# Antibody Fv variants against a CheY-like response regulator

The target sequence comes from a Chloroflexota response regulator containing a CheY-like receiver domain and an HTH DNA-binding domain.

Target: MKMIRVLIADDHALVRESVRAILANEGDIEIVATAGNGQEAIDLTASHHPDVVVMDISMPKMDGIHATEIIHSKQESTGIVILSMHVNAALIQQALRMGARGYVLKRQVTDELPKAIRAAYLGDVFLSSAIPASYLPR

Starting Fv: VH: EVQLVQSGAEVKKPGSSVKVSCKASGGDFRKYSISWVRQAPGQGLEWMGAILPKYGTTNYAQKFQGRVTITADESTSTAYMELSSLRSEDTAVYYCARGNGGLASLKYWGQGTLVTVSS VL: NFMLTQPHSVSESPGKTVTISCTRSSGERLYSYIQWYQQRPGSAPTTVIYESSKRLSGVPDRFSGSIDSSSNSASLTISGLKTEDEADYYCQSADVDRLELIFGGGTKLTVL

Structure prediction before any mutation:
């Protein structure tokens, strides 16, 4: 059975376990590591080689945007899906410029995260349906 | 420069199999996907499947599941597509195409291999 | 699954501008990347646009790609048309749920 290998990076254990519960229902997705901060996400990505990293945007020490840039620069094929509370045009555009392939609002994570992971695995792009089109670059 | 060079044309009988090769040069073979796309005479492009570099795993279009096998040999930088149980409607030009880490886009194309299935 | 719909043919004179549409038949808003391929008669396809708006190296800047999420469509625009642009043009997107690539039916461009 082919499995999309996912790393979850969020500094809140409850969020990480909520994401784990959401993804447990998906027959093609496996969580291979979890990280509590951006530096751990970088290190564990290098050692576990996940297909997709689900990255919380706000973490202590190193934010998810900065971690995204570092992971992407080391391996462009690694899909990166940002989790965020924020619908902010500048932040969304920055995340995409730094190499993210997905931006999912935490309030929509149950419905949208599996699809965002699959899109990022393919090297495609996914944005939460609640994000206004006017917030996209260009 | 990226190049994809495919094996020569084939004529096959119904019920047999064909295996087409695609030798890639330029870049690290493990870092990019190889897709197979076919085109029947006078028709459009149809994606058949791919091998993804990071995992050595394959994805097949549902239409071809059970008949197509895609493999790769890293030592020769060559991908292969084998199609079994050939029918006359499998007559087409078969292309390999290279992505860049992910499957979603195809950047470089082979020259194509004509496979003719006739009795 | 969804379909990508293109006009069967378009034509325009040398030096003019043409736009070829690619419309997703159903599903979510078209945020997905759209690729565009050119196929001259008797030749293999070549990539013109990837990731919706990026030109492959060597593609003239008179080729441009865009997305209109509100109409769930993408467009390939070719300005300053040349006779060498006469070809079939295919759009392509990914079906995320099936992990497959989907091509449009193709558009024959005639340069008169």
């Amino acid at each position: 059975m082919k499995m999309i290998r996912v790393l979850i990076a969020d500094d809140h254990a409850l969020v990480r376990e909520s994401v784990r519960a959401i993804l447990a229902n998906e027959g093609d997705i496996e969580i291979v590591a979890t990280a509590g901060n951006g530096q751990e996400a970088i290190d564990l990505t290098a050692s576990h080689h996940p297909d997709v990293v689900v990255m919380d945007i706000s973490m202590p020490k190193m934010d998810g945007i900065h971690a995204t840039e570092i992971i992407h620069s080391k391996q462009e094929s690694t899909g990166i899906v940002i989790l965020s509370m924020h619908v902010n045009a500048a932040l969304i555009q920055q995340a995409l410029r730094m190499g993210a392939r997905g931006y999912v609002l935490k309030r929509q994570v149950t419905d949208e995260l599996p699809k965002a992971i699959r899109a990022a695995y393919l090297g495609d792009v996914f944005l939460s349906s609640a994000i206004p089109a006017s917030y996209l670059p260009r | 420069e990226v190049q994809l060079v495919q094996s020569g044309a084939e004529v096959k009988k119904p019920g047999s199999s064909v295996k087409v090769s695609c030798k890639a040069s330029g870049g690290d073979f493990r870092k990019y996907s190889i897709s197979w796309v076919r085109q029947a005479p006078g028709q459009g492009l149809e994606w058949m499947g791919a091998i993804l570099p990071k995992y050595g795993t394959t994805n097949y279009a549902q239409k071809f599941q059970g008949r197509v096998t895609i493999t790769a040999d890293e030592s020769t930088s060559t991908a292969y597509m084998e199609l079994s149980s050939l029918r006359s409607e499998d007559t087409a030009v078969y292309y390999c195409a290279r992505g860049n880490g992910g499957l979603a886009s195809l950047k470089y194309w082979g020259q194509g291999t004509l496979v003719t299935v006739s009795s | 699954n969804f379909m990508l719909t293109q006009p069967h043919s378009v034509s325009e004179s040398p030096g003019k501008t043409v736009t070829i549409s690619c419309t997703r038949s159903s599903g979510e808003r078209l945020y997905s990347y759209i690729q565009w391929y050119q196929q001259r008669p008797g030749s293999a396809p070549t990539t013109v646009i990837y990731e919706s708006s990026k030109r492959l190296s060597g593609v003239p800047d008179r080729f441009s790609g865009s997305i209109d999420s509100s109409s769930n469509s993408a467009s390939l625009t070719i300005s300053g048309l040349k006779t060498e642009d006469e070809a079939d043009y295919y759009c392509q997107s990914a079906d995320v749920d099936r992990l497959e690539l989907i091509f449009g039916g193709g558009t024959k461009l005639t340069v008169l």

Numbering runs sequentially along each chain. Antibody residues are marked heavy or light, and all others belong to the target. The structures are modeled, so every effect on binding is a prediction, not a measurement.

At the starting site, heavy L103 and A104 in CDR-H3 make backbone hydrogen bonds with target L122. Light Y33 rests against target D124 and V125, CDR-L3 covers the helical residues K115, R118, A119 and L122, and heavy T57 reaches target K2.

## Design 1: heavy L52F/K54S

In CDR-H2, heavy L52 grazes target Y121 and heavy K54 grazes target Q75. Predicted binding is about the same as for the start, which remains the running best. The phenylalanine packs against Y121, the serine finds no steady partner, and light R29 and Y31 each lose a hydrogen bond to the target backbone. Gains and losses may cancel.

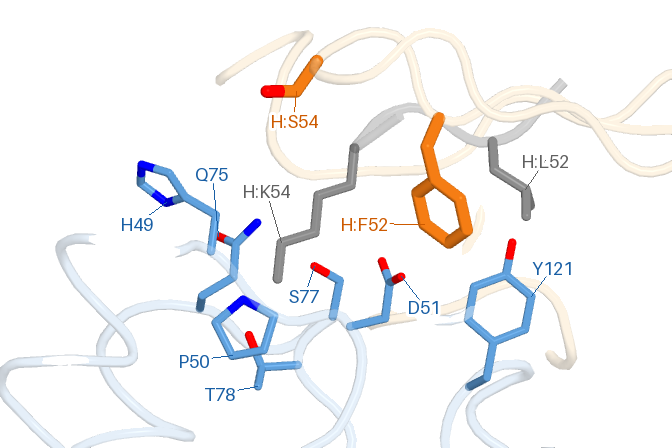
Heavy L52F/K54S near target H49, Q75 and Y121, with old side chains gray, new ones orange and target residues blue. The close-ups each come from a single predicted structure, whose polar contacts are dashed; the text follows the consensus of the predictions, so the two can differ.

## Design 2: heavy T57Y

Heavy T57 lies against target K2. Tyrosine leaves predicted binding essentially unchanged and is not kept. The ring meets the same lysine, so its extra bulk apparently adds little.

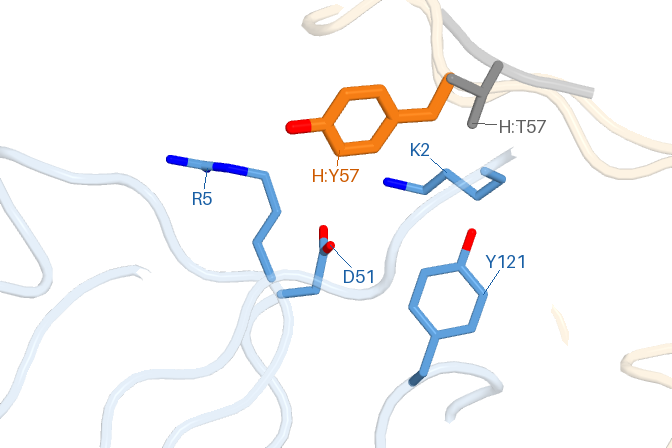
Heavy T57Y with target K2, R5, D51 and Y121.

## Design 3: heavy L52F and light D95I

Heavy L52 and light D95 make glancing contact with target Y121 and L122, respectively. The design is predicted to bind about as tightly as the start, which stays in place. Phenylalanine again settles on Y121, the isoleucine has no lasting contact, and light R29 loses its hydrogen bond to target S129. In neither pairing does the added ring bring a net benefit.

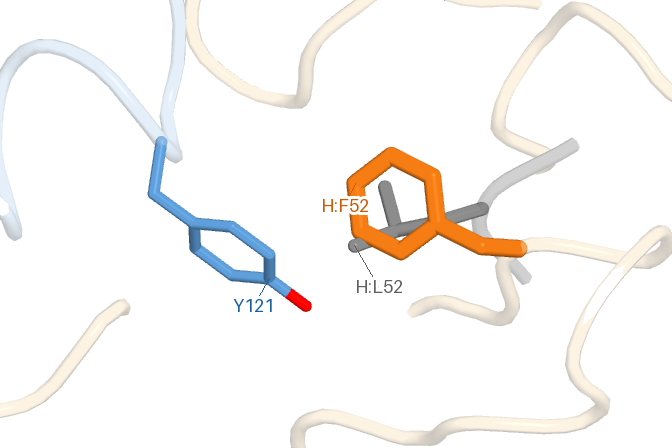
Heavy L52F beside target Y121.

## Design 4: heavy G101R

Heavy G101 in CDR-H3 only brushes target S77. With arginine, predicted binding is stronger, and this design becomes the running best. The new side chain packs against target E76, although it also approaches the positive target R101. Added contact with an acidic residue probably outweighs that repulsion.

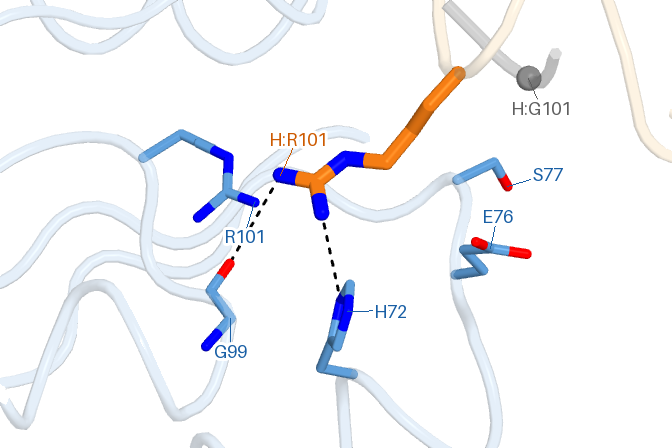
Heavy G101R among target H72, E76, S77, G99 and R101.

## Design 5: heavy Y55N/N59M

Heavy Y55 leans on target H49, and heavy N59 hydrogen-bonds to target Y121. The pair is predicted to bind more tightly, and both mutations carry forward. The new asparagine has no steady contact, the methionine just reaches Y121 and L122, and light Y31 loses contacts with target I131 and A133. These contacts do not explain the gain, and neither mutation can be credited alone.

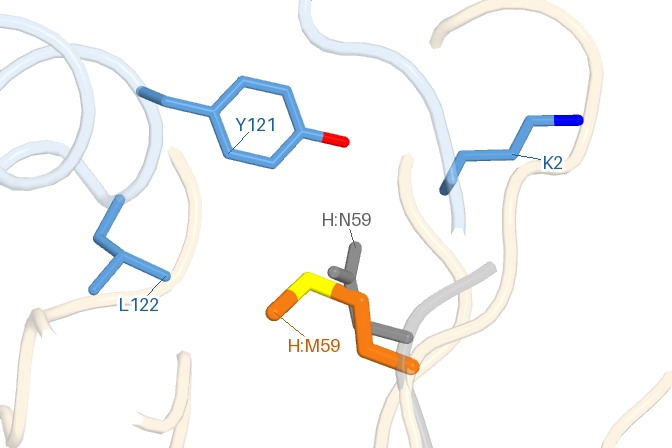
Heavy N59M with target K2, Y121 and L122.

## Design 6: light Y31L/Y33N

Light Y31 packs against target V125, L127 and L136 and hydrogen-bonds to the P137 backbone. Light Y33 lies across target R101, D124 and V125, hydrogen-bonding to that arginine and, through its own backbone, to D124. Predicted binding is weaker, so the pair is dropped.

The leucine retains broad hydrophobic contact, but the asparagine only packs against D124. The lost reach of light Y33 is a plausible cause, though the two mutations are not separated.

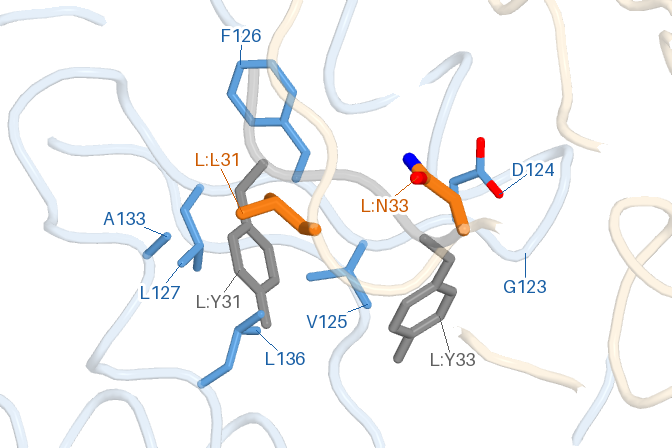
Light Y31L/Y33N against target D124, V125, F126, L127, A133 and L136.

## Design 7: light L99K

Light L99 in CDR-L3 sits on target R118 and L122. Lysine makes no clear difference to predicted binding, and leucine stays. The lysine packs against target I4 and Y121 and forms a salt bridge with D28, while light D97 gains one with target R118. Lost leucine packing and a positive charge near R118 may offset both bridges.

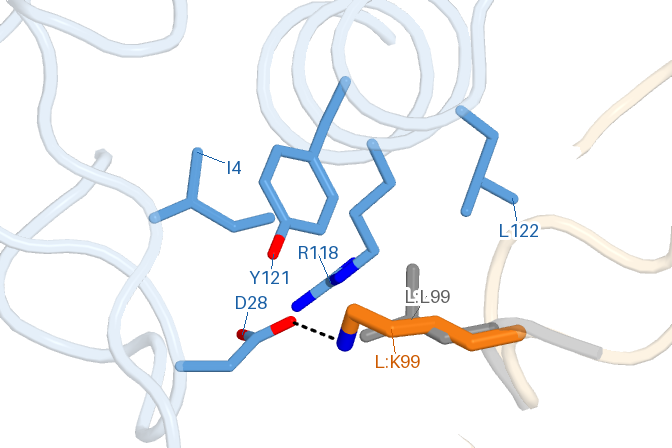
Light L99K among target I4, D28, R118, Y121 and L122.

## Design 8: heavy L52R and light Y33R

Heavy L52 skims target Y121, while light Y33 spans target R101, D124 and V125. This design is predicted to bind far more weakly and is set aside. Heavy R52 packs against target Y121 and hydrogen-bonds to its backbone. Light R33 keeps contact with target V125, but loses the tyrosine's hydrogen bonds and sits near the like charge of target R101, making it the likelier culprit.

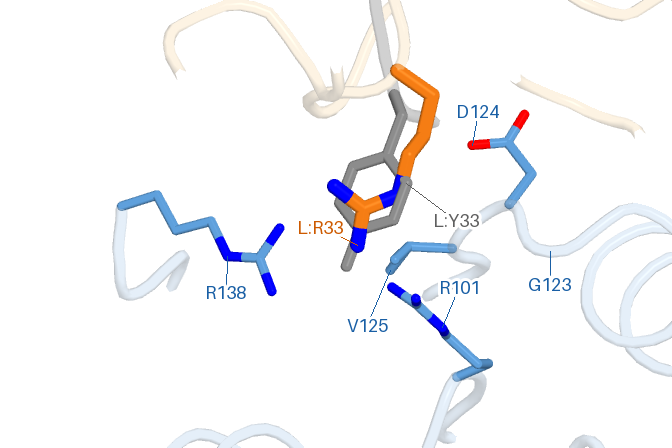
Light Y33R with target R101, D124, V125 and R138.

## Design 9: light E28D/Y33R

Light E28 has no steady contact in the running best, and light Y33 engages target R101, D124 and V125. Predicted binding is much weaker, and neither mutation is kept.

The aspartate forms a salt bridge with target K115. The arginine preserves the D124 and V125 contacts, but not the packing or hydrogen bond with target R101. Every replacement of light Y33 shares that loss, which suggests the tyrosine matters, although it is never changed alone.

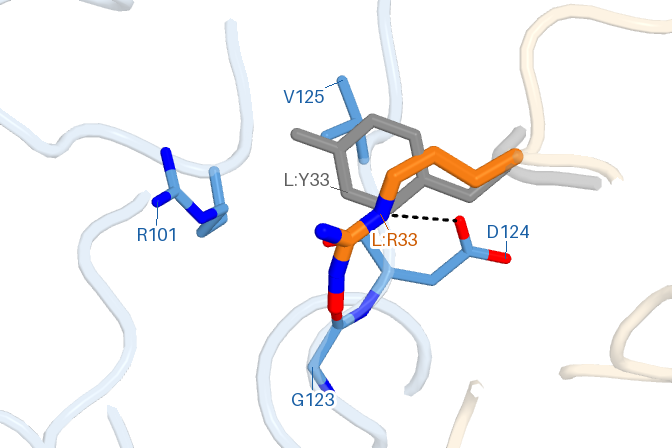
Light Y33R beside target R101, G123, D124 and V125.

## Design 10: heavy K54I/G99A

Neither heavy K54 nor heavy G99 holds a steady target contact. Predicted binding is stronger with the pair, making it the running best. The isoleucine packs against target H49, and heavy K31 gains hydrogen bonds to target K74 and Q75, though heavy T57 and A104 lose some packing. The alanine makes no steady contact. New nonpolar packing, a stiffer CDR-H3, or both could account for the gain.

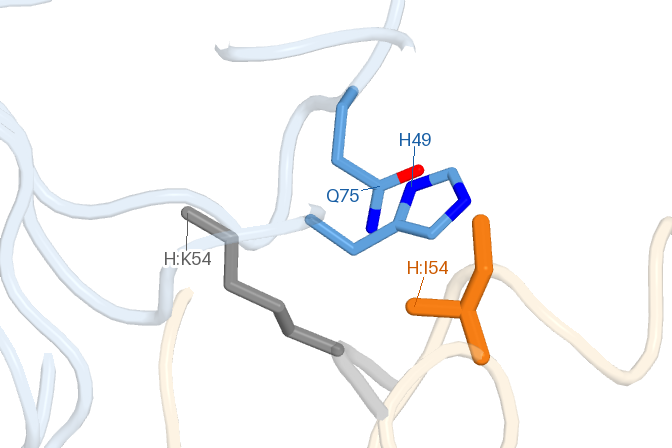
Heavy K54I near target H49 and Q75, with the old binder laid onto the new pose.

## Design 11: heavy Y32I/M59V

Heavy Y32 rests on target E76, and heavy M59 now packs against target K2 and Y121. The result is far weaker predicted binding, so the running best stands. The isoleucine loses E76, the valine keeps only Y121, and heavy K31 loses its hold on target K74 and Q75. Both shorter, branched side chains seem to lack reach, but their shares of the loss are unknown.

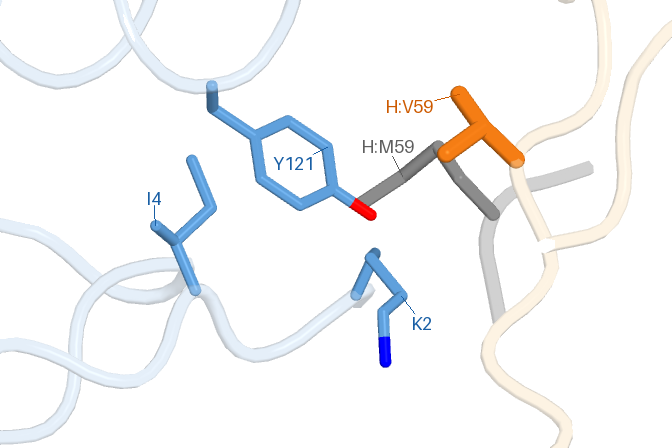
Heavy M59V with target K2, I4 and Y121.

## Design 12: heavy G102A

Heavy G102 lightly touches target S77, Y121, L122 and G123. The alanine variant is predicted to bind more weakly and is not retained. Its own contacts remain faint, while neighboring heavy R101 gains a salt bridge with target E76 but leaves target H72 and the target G99 backbone. Even a methyl group appears to disturb this loop's fit.

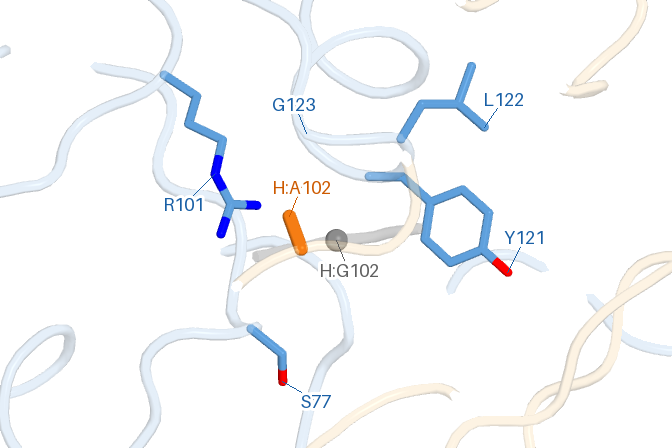
Heavy G102A among target S77, R101, Y121, L122 and G123.

## Design 13: heavy T58Q

Heavy T58 has marginal contact with target K2 and Y121. Predicted binding holds level, and threonine stays. Glutamine only grazes K2, consistent with a peripheral position. Light E28 loses a salt bridge to target K115 that is present in the running best, at no evident cost.

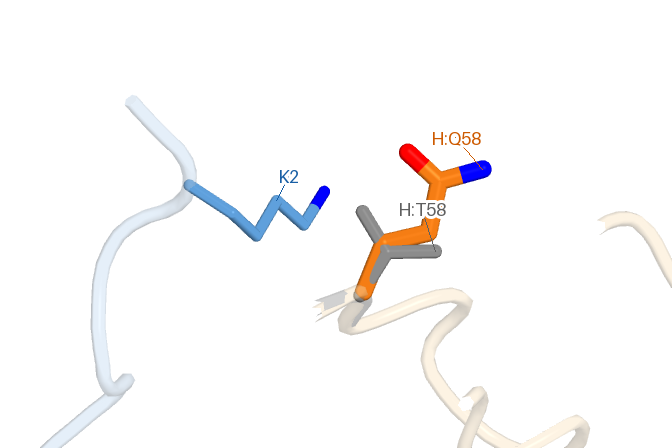
Heavy T58Q beside target K2.

## Design 14: heavy M59Y

Heavy M59 contacts both target K2 and Y121. Tyrosine gives weaker predicted binding and is discarded. It packs against Y121 and hydrogen-bonds to it, but loses K2. The pose shifts, and despite new contacts elsewhere, heavy K31 parts from target K74 and Q75. The rigid ring probably fits less readily than flexible methionine.

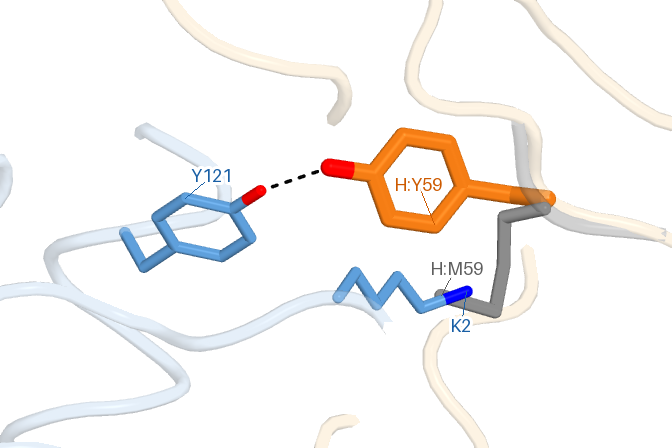
Heavy M59Y near target K2 and Y121, with the old binder laid onto the new pose.

## Design 15: heavy G102S and light E100L

Heavy G102 skirts target S77 and Y121 through G123, and light E100 brushes target L122. Predicted binding is weaker, and both mutations are dropped. The new side chains make only slight contact, and heavy R101 again loses target H72 and G99. The resemblance to heavy G102A points to the serine as the likely cause.

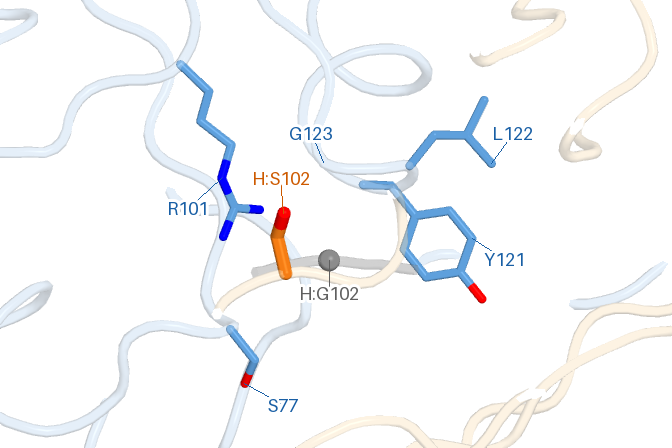
Heavy G102S among target S77, R101, Y121, L122 and G123.

## Heavy K54I/Y55N/N59M/G99A/G101R

Design 10 is the best overall. It is predicted to bind far more tightly than the start, with a confidently modeled interface and an unchanged light chain.

Final Fv: VH: EVQLVQSGAEVKKPGSSVKVSCKASGGDFRKYSISWVRQAPGQGLEWMGAILPINGTTMYAQKFQGRVTITADESTSTAYMELSSLRSEDTAVYYCARANRGLASLKYWGQGTLVTVSS VL: NFMLTQPHSVSESPGKTVTISCTRSSGERLYSYIQWYQQRPGSAPTTVIYESSKRLSGVPDRFSGSIDSSSNSASLTISGLKTEDEADYYCQSADVDRLELIFGGGTKLTVL

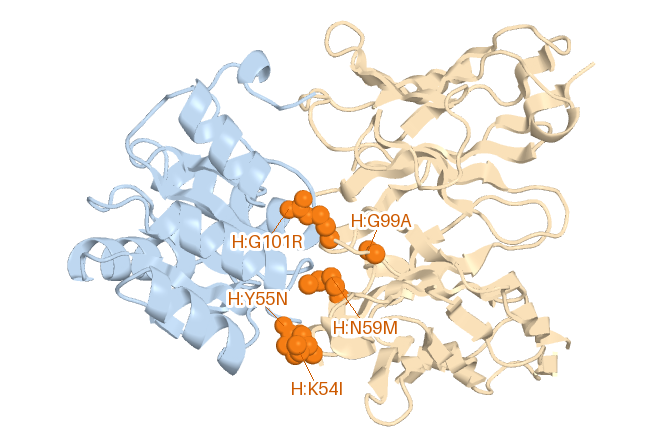
The whole final complex, with the target pale blue, the binder pale orange and side chains that differ from the start as orange spheres.

## What this target wants

The predictions favor an interface centered on target Y121 and L122. Heavy L103 and A104 hydrogen-bond to the target L122 backbone, while nonpolar light A94, V96 and L99 pack around that residue. Alongside, they favor tyrosine at light 33, spanning target R101, D124 and V125.

In CDR-H3, the preferred arrangement is arginine at heavy 101, reaching target H72 and E76, followed by glycine at heavy 102. Heavy 59 suits a flexible hydrophobic side chain touching both target K2 and Y121. Support for heavy Y32, I54, N55 and A99 comes only from paired mutations.

The predictions argue against alanine or serine at heavy 102, tyrosine at heavy 59 and, less directly, arginine or asparagine at light 33. Extra bulk at heavy 52, 57 or 58 brings no evident benefit, and a new salt bridge is a poor reason to give up existing packing.